A protein surface that mixes polar and nonpolar groups poses two problems at once: a binder has to cover the greasy patches closely, and it has to replace the hydrogen bonds to water that the polar groups give up. The surface here belongs to a DUF4364 family protein from Clostridium, where helices and loops present amides, hydroxyls and a lysine among aromatic and aliphatic side chains. The binder is a nanobody. Every structure and binding outcome below is computed, and none is measured.

Target sequence: MFEIKDNNDVDFTQRPNPIPYNYRLSYKVSQICLILKLSVARGGVSMTKIQMLASALLSDKEAERLVDLTNGFSWNYLVRYDPTVIRALKYGLFDGLIIQQDNEKYRLSDKGKEFVRKIQNDKTLMIREKEFLNTYSQKLTENVINMLMVQWRYDDVNNK

Starting nanobody: EVQLVESGGGLVQPGGSLRLSCTTSTSSFTPIFEGWYRQAPGKQRELVASIIDGRFPGYADSMKGRFTISRDNARNTVFLEMNNLTTEDTAVYYCNARLQTSSGRVLQYWGQGTQVTVSS

The two are predicted to dock like this:
Amino acid sequence: MFEIKDNNDVDFTQRPNPIPYNYRLSYKVSQICLILKLSVARGGVSMTKIQMLASALLSDKEAERLVDLTNGFSWNYLVRYDPTVIRALKYGLFDGLIIQQDNEKYRLSDKGKEFVRKIQNDKTLMIREKEFLNTYSQKLTENVINMLMVQWRYDDVNNK
Amino acid sequence: EVQLVESGGGLVQPGGSLRLSCTTSTSSFTPIFEGWYRQAPGKQRELVASIIDGRFPGYADSMKGRFTISRDNARNTVFLEMNNLTTEDTAVYYCNARLQTSSGRVLQYWGQGTQVTVSS
């Protein structure tokens, strides 16, 4: 169970290494908002879907695992819990970019939609993320995710 | 009980085309996954093409551009259009569906298979 942290946990005033902490968090928030924009469906986007898509954006290997799942070539998909995604979600919620609905799923606020619109309009930003998500955010349906979560709970050796 | 009935297999010359169909006996809901698999003699069954939630097609890399999967939702029928066939496409083709029951269990169903033979 995670805790909500205030904005004071982000220290931008420190002299940065090659990748400053605030820069990495801001980039991850941008990824999450882009996921929410391109995954939008009636009822919002689940935490599991956000985690799966964010994981796929980390490397070509993780992207390939998601591609195999969404095409039906592999059903042995392990969803990994990434605390950086949770932290970015908390930041987006606090900053008013992201709304968590009563059903615990997520969507963009109007502020969040405007933020993402700027990213989408800039042809030089997050090119690989946009390209991947335009195809696979829709293919990773909540029905597929729900089926995967049920298979985790049941060791279904009868699948042929 | 769900039954899958395949048709459209047969003998075709290299470079030819075939259209396979698979009709599902239930109309309660669209299966989460529908797929065409094939098994050549002495080889393992392999996924050729799929459709997720009746909407999102996927293809094995070697099939891209030659095979097209589609669905007629009104008839609960999935099609596999195969073009530019080669002798390497000779196999028994099976349709497959995965459904989730109201209790959350995932059930998998297979058709009987239809033979596709590509020979000069």

Numbering runs sequentially along each chain and follows no antibody scheme. All mutations are in the binder.

In the starting model, Ile32 of CDR1 rests on the target's Asn143, Val144 and Met147, and Phe33 on its Gly72 and Trp75. In CDR2, Ser50 hydrogen-bonds to the target's Asn71 backbone, Ile52 meets its Thr70, and Asp53, Phe56 and Pro57 engage its stretch from Gln138 to Asn143. From CDR3, Arg98 reaches target Trp75 and Val106 reaches target Met147. Framework residues Leu47 and Ala60 lie against target Phe73.

Step 1 changes glutamine 108 to serine, and the variant is predicted to bind far less strongly than the starting design. Gln108, in CDR3, only grazes target Asn159, yet with serine there the complex cannot be modelled reliably. So light a contact does not explain the loss.

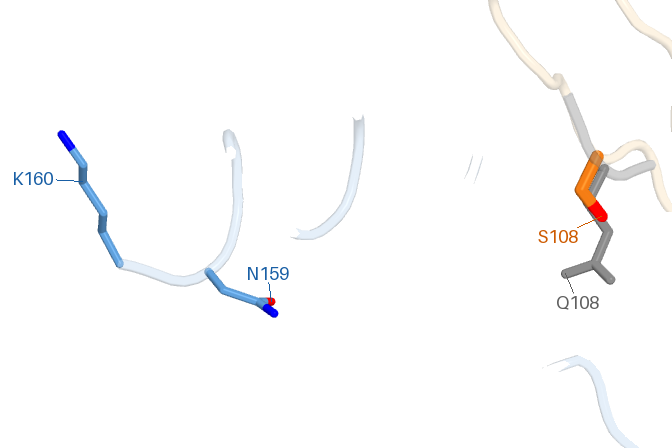
Glutamine 108 to serine near target Asn159 and Lys160, with the old side chain gray, the new one orange and target residues blue. Throughout, dashed lines are the polar contacts of just the one model drawn; the text follows the consensus of the predictions, so the two can differ.

Step 2 combines phenylalanine 33 to leucine, isoleucine 52 to threonine and glutamine 100 to isoleucine. Against the best design so far, still the original, predicted binding is much weaker, and no dependable pose emerges. Leucine removes the ring that lay on target Gly72 and Trp75, threonine is smaller and more polar beside target Thr70, and Gln100 of CDR3 only skimmed target Asn146 and Val150. Lost nonpolar packing is a plausible cause, but the three mutations cannot be separated.

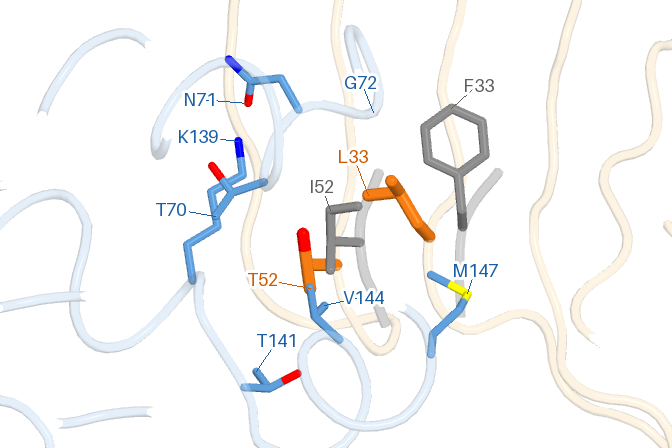
Phenylalanine 33 to leucine and isoleucine 52 to threonine, with target Thr70, Gly72, Val144 and Met147.

Step 3, phenylalanine 56 to tyrosine, is predicted to bind about as well as the best design so far. Both rings lie against target Gln138, Lys139 and Thr141. The added hydroxyl finds no hydrogen-bond partner on the target, which suggests that the ring does the work. Phenylalanine stays.

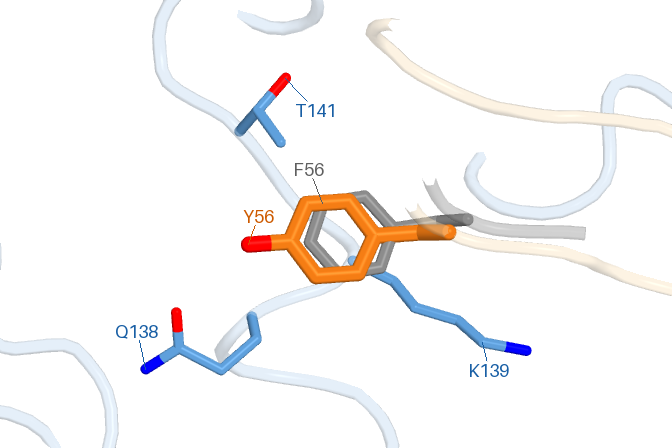
Phenylalanine 56 to tyrosine beside target Gln138, Lys139 and Thr141.

Step 4 tests isoleucine 52 to leucine, glycine 58 to aspartate and arginine 98 to lysine. The variant is expected to bind far less strongly than the best design so far, and its placement is uncertain. Leucine reshapes the side chain that met target Thr70, aspartate adds charge where CDR2 passes close to target Asn71, and lysine removes the flat guanidinium of the residue lying on target Trp75. Any of these could contribute.

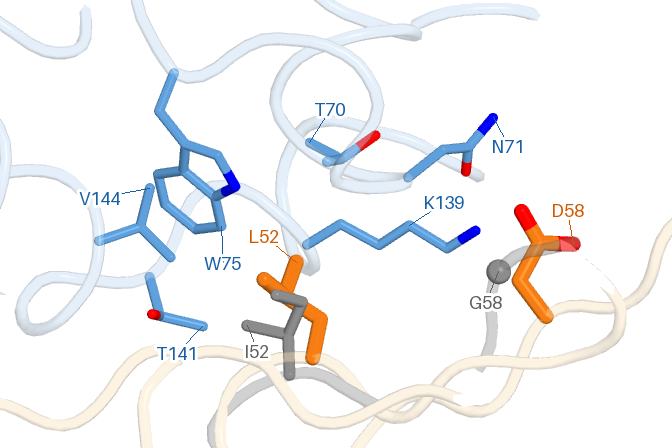
Isoleucine 52 to leucine and glycine 58 to aspartate, near target Thr70, Asn71 and Val144.

Step 5 changes arginine 98 to serine alone. Set against the best design so far, the variant's computed binding is much weaker, with no trustworthy pose. Serine is probably too short to cover the target surface around Trp75 as arginine does. It also lacks the charge, and this step cannot tell the two effects apart.

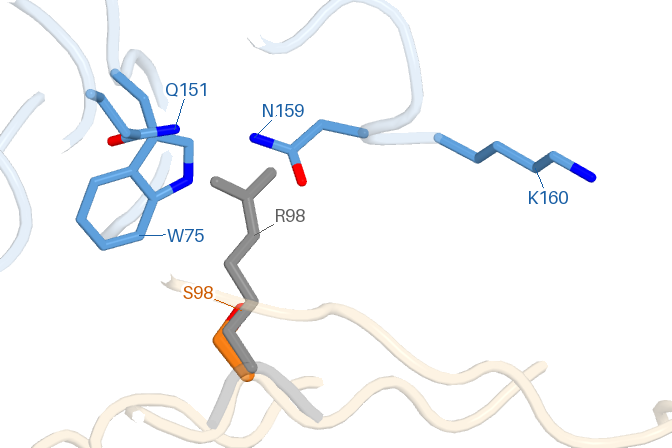
Arginine 98 to serine, laid onto the earlier pose, with target Trp75 and Gln151.

Step 6, aspartate 53 to glutamate, is predicted to bind better than the best design so far. Glutamate keeps the packing and hydrogen bonds that aspartate made with target Thr141 and Asn143, while binder Arg98 gains a hydrogen bond to target Gln151. The extra methylene may let the carboxylate reach its partners while the binder settles a little differently. Glu53 is carried forward.

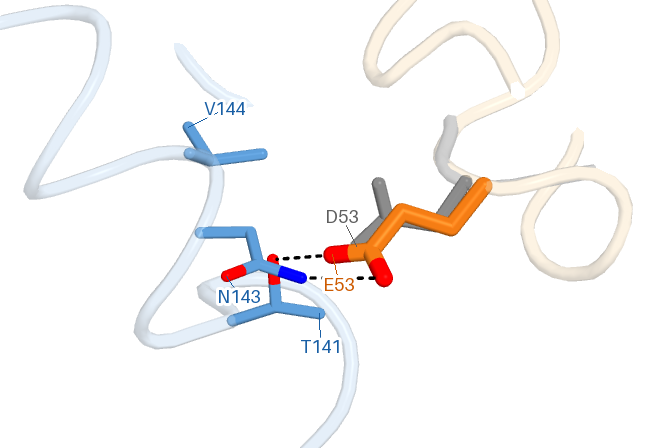
Aspartate 53 to glutamate with target Thr141, Asn143 and Val144.

Step 7 examines isoleucine 52 to leucine by itself, and the model has it binding less strongly than the best design so far. Isoleucine now sits on target Val144; leucine touches both Val144 and Thr70, but the bond from binder Arg98 to target Gln151 disappears. Moving the branch point may nudge the binder enough to cost that distant bond. Isoleucine stays.

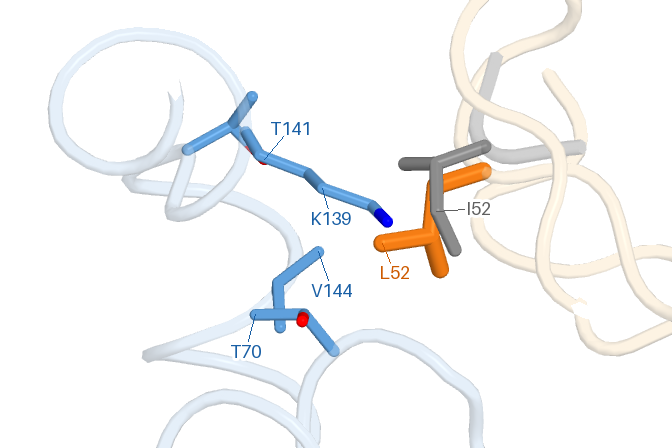
Isoleucine 52 to leucine with target Thr70, Lys139, Thr141 and Val144.

Step 8 pairs isoleucine 32 to valine with tyrosine 59 to arginine. Compared with the best design so far, predicted binding is much weaker. Valine keeps isoleucine's contacts with target Asn143, Val144 and Met147. In CDR2, Tyr59 brushed target Phe73, and arginine only brushes Phe73 and Asn71. Binder Arg98 again loses its bond to target Gln151, but these small changes hardly account for so large a drop.

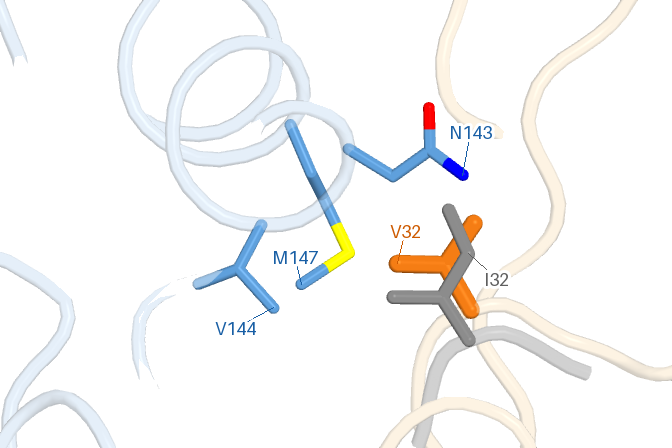
Isoleucine 32 to valine against target Asn143, Val144 and Met147.

Step 9, phenylalanine 33 to arginine with glycine 58 to arginine, is predicted to bind far worse than the best design so far. No convincing complex forms. One arginine replaces the ring on target Gly72 and Trp75, and the other puts bulk and positive charge close to target Asn71 and Lys139. Burying a charge, crowding and repulsion from the lysine are all possible causes.

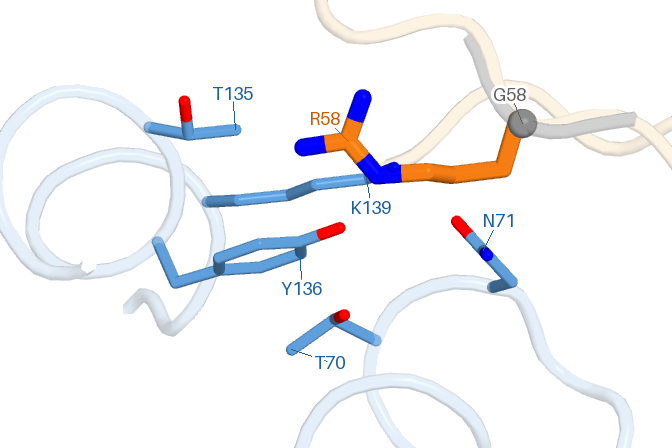
Glycine 58 to arginine, laid onto the earlier pose, near target Asn71, Tyr136 and Lys139.

Step 10 brings together isoleucine 32 to valine, isoleucine 52 to leucine and arginine 98 to isoleucine. The variant is expected to bind more strongly than the best design so far. Val32 keeps the same target neighbours, and Leu52 adds target Lys139 to Val144. Ile98 gives up arginine's contacts with target Trp75 and Gln151 but remains on Met147, which binder Phe33 now reaches too. Binder Glu53 trades target Asn143 for packing on Val144, binder Gln100 picks up a hydrogen bond to Asn143, and the backbone bond from binder Pro57 to target Lys139 is lost.

The interface seems to reorganize around nonpolar contact with the target's Val144 and Met147. Position 98 evidently can do without charge here, perhaps because isoleucine supplies packing that serine could not. Leu52 may also be easier to accept once there is no Arg98 bond to lose. No single mutation can take the credit, and all three are carried forward.

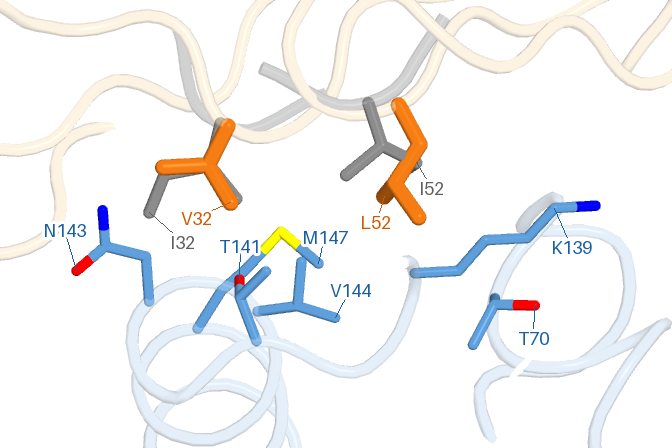
Isoleucine 32 to valine and isoleucine 52 to leucine, with target Lys139, Val144 and Met147.

Step 11 makes glutamate 53 to glutamine, arginine 55 to asparagine and valine 106 to isoleucine. Against the best design so far, computed binding is weaker. Gln53 keeps its bond to target Thr141 and adds bonds to the backbone of Gln138 and Lys139, while position 55 of CDR2 has no lasting target contact either way. Ile106 lies on target Met147, whereas valine now lies on Asn146 and Val150, and binder Gln100 and the Gly104 backbone lose hydrogen bonds to Asn146. The gains in CDR2 apparently fail to offset the lost charges or the disturbed CDR3.

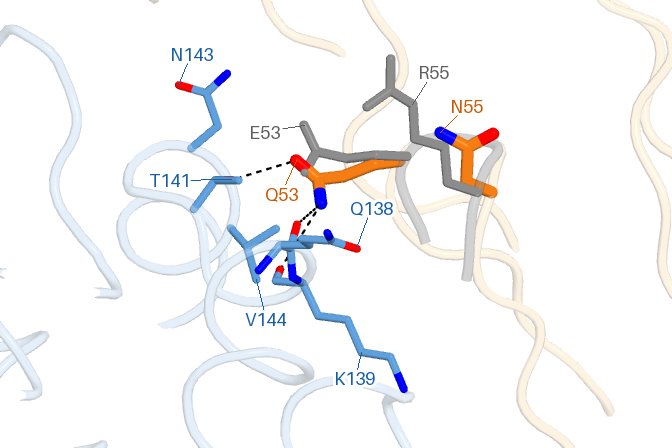
Glutamate 53 to glutamine and arginine 55 to asparagine, near target Gln138, Lys139 and Thr141.

Step 12, phenylalanine 33 to tyrosine, leucine 52 to phenylalanine and glutamine 108 to tyrosine, is predicted to bind far worse than the best design so far. The model finds no reliable pose. Phe33 was surrounded by target Asn71, Gly72, Trp75 and Met147, Leu52 sat against Lys139 and Val144, and Gln108 only grazed Gln151. All three side chains grow, so crowding is a reasonable guess, though its location is unknown.

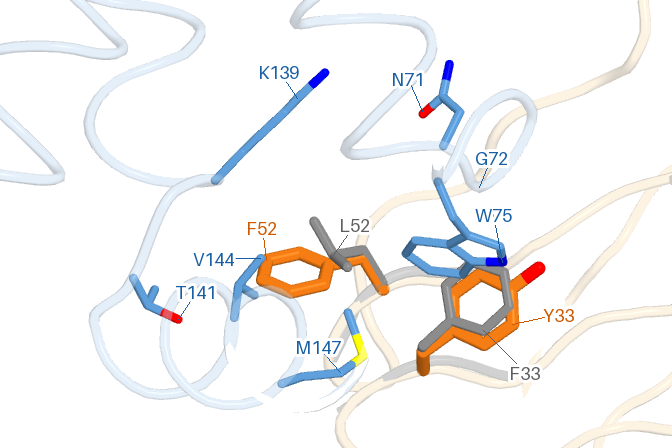
Leucine 52 to phenylalanine and phenylalanine 33 to tyrosine, laid onto the earlier pose, with target Gly72, Trp75, Val144 and Met147.

Step 13 tests valine 106 to phenylalanine, and the variant is expected to bind far less strongly than the best design so far. The ring keeps target Asn146 but exchanges Val150 for Met147, and the binder shifts. Its Leu107 and Gln108 reach target Val157 and Tyr154, and its Glu53 regains a bond to target Asn143. However, the binder loses Phe33 on target Met147, Glu53 on Val144 and the Gln100 bond to Asn146. In this background the ring seems to be accommodated at the expense of central packing.

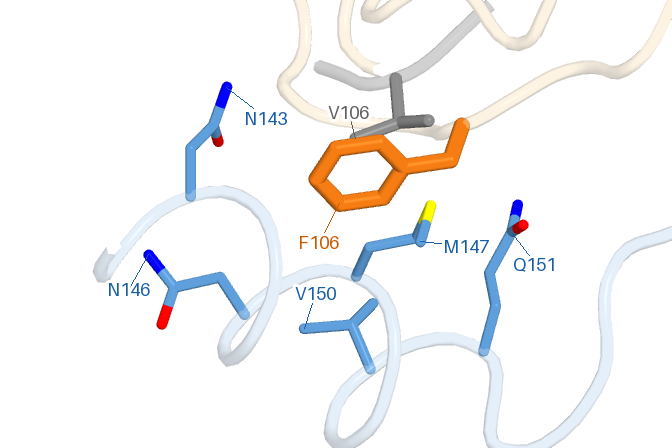
Valine 106 to phenylalanine with target Asn146, Met147 and Val150.

Step 14 combines phenylalanine 56 to tryptophan with valine 106 to phenylalanine. Compared with the best design so far, predicted binding is tighter. Phe56 was resting on target Lys139 alone, whereas the indole spans Thr135, Gln138 and Lys139. Phe106 now adds target Met147 without leaving Asn146 or Val150, although binder Gln100 and Gly104 lose their bonds to Asn146.

Only Trp56 separates this variant from that of step 13, so it makes the difference when Phe106 is present, perhaps by anchoring CDR2 against the shift. Its effect without Phe106 is untested. Both mutations are carried forward.

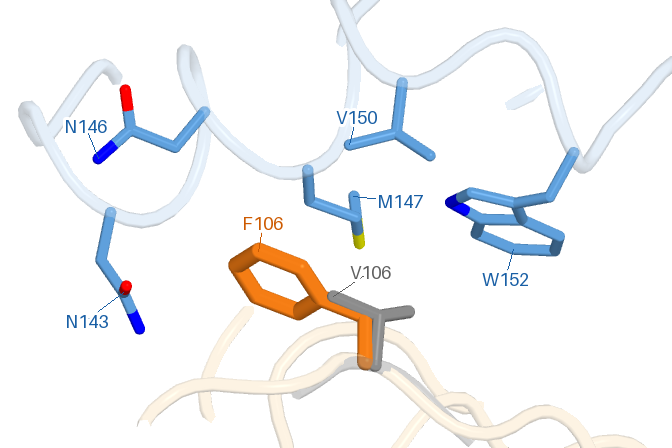
Valine 106 to phenylalanine with target Asn146, Met147, Val150 and Trp152.

Step 15, glutamine 100 to arginine, is predicted to bind worse than the best design so far. Arginine keeps the hydrogen bond to target Asn143. Binder Leu52 gains target Thr70, but Trp56 slips off target Gln138. The longer, charged side chain gains no new partner and may displace the binder a little, so glutamine stays.

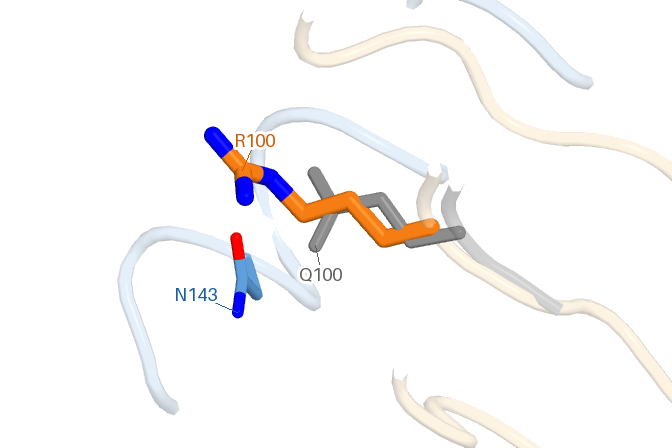
Glutamine 100 to arginine beside target Asn143.

Step 16 tests valine 32 to serine with tryptophan 56 to asparagine. The variant is computed to bind far less strongly than the best design so far, and has no credible pose. Small polar groups replace both the valine on target Val144 and Met147 and the indole across Thr135, Gln138 and Lys139. The loss of nonpolar cover probably matters, though the share of each position is unknown.

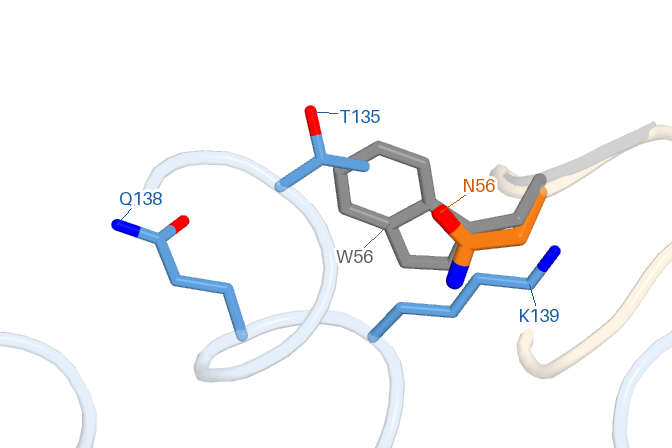
Tryptophan 56 to asparagine, laid onto the earlier pose, with target Thr135, Gln138 and Lys139.

Step 17 pairs phenylalanine 33 to tyrosine with serine 50 to aspartate. Against the best design so far, predicted binding is much weaker, and the binder adopts a different pose. Tyr33 lies on target Ile86 and Lys90, away from Gly72 and Met147. Asp50 forms a salt bridge with target Arg87 in place of serine's bond to the Asn71 backbone. The original site may have no room for the added hydroxyl or the carboxylate, and the salt bridge elsewhere does not compensate.

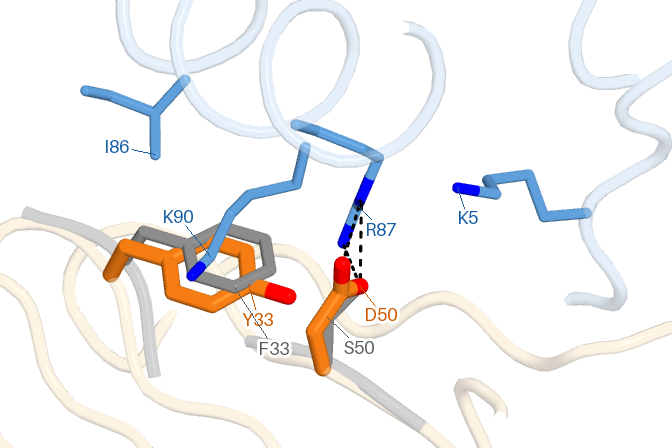
Phenylalanine 33 to tyrosine and serine 50 to aspartate, with the old binder laid onto the new pose, near target Ile86, Arg87 and Lys90.

The best design overall comes from step 14. It carries Val32, Leu52, Glu53, Trp56, Ile98 and Phe106, has a confidently modelled interface, and is predicted to bind far better than the start.

Final nanobody: EVQLVESGGGLVQPGGSLRLSCTTSTSSFTPVFEGWYRQAPGKQRELVASILEGRWPGYADSMKGRFTISRDNARNTVFLEMNNLTTEDTAVYYCNAILQTSSGRFLQYWGQGTQVTVSS

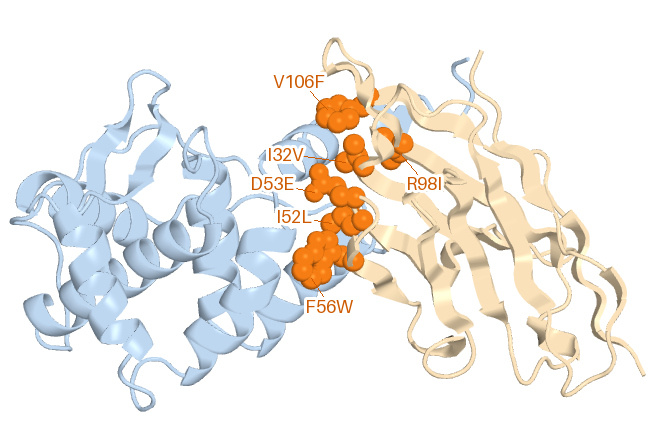
The final complex, with the target pale blue, the binder pale orange and side chains that differ from the start as orange spheres.

For this target, the predictions favor nonpolar cover over its Val144 and Met147: aliphatic side chains at binder positions 32, 52 and 98, with phenylalanine at 33. They favor a broad ring on either side, Trp56 across target Thr135, Gln138 and Lys139, and Phe106 across Asn146, Met147 and Val150, the latter only in company with Trp56. The favored polar contacts are binder Glu53 to target Thr141, Gln100 to Asn143 and Ser50 to the Asn71 backbone. Binder Leu47 and Ala60 cover target Phe73, though neither is varied here.

The predictions disfavor serine at binder positions 98 and 108, and arginine at 100. They also disfavor every variant that replaces Phe33, puts charge at 50, 58 or 59, or makes 32 and 56 small and polar, although that evidence comes only from combined mutations. Above all they favor side chains that fit together, since Leu52 and Phe106 each weaken predicted binding alone, yet both belong to the best design.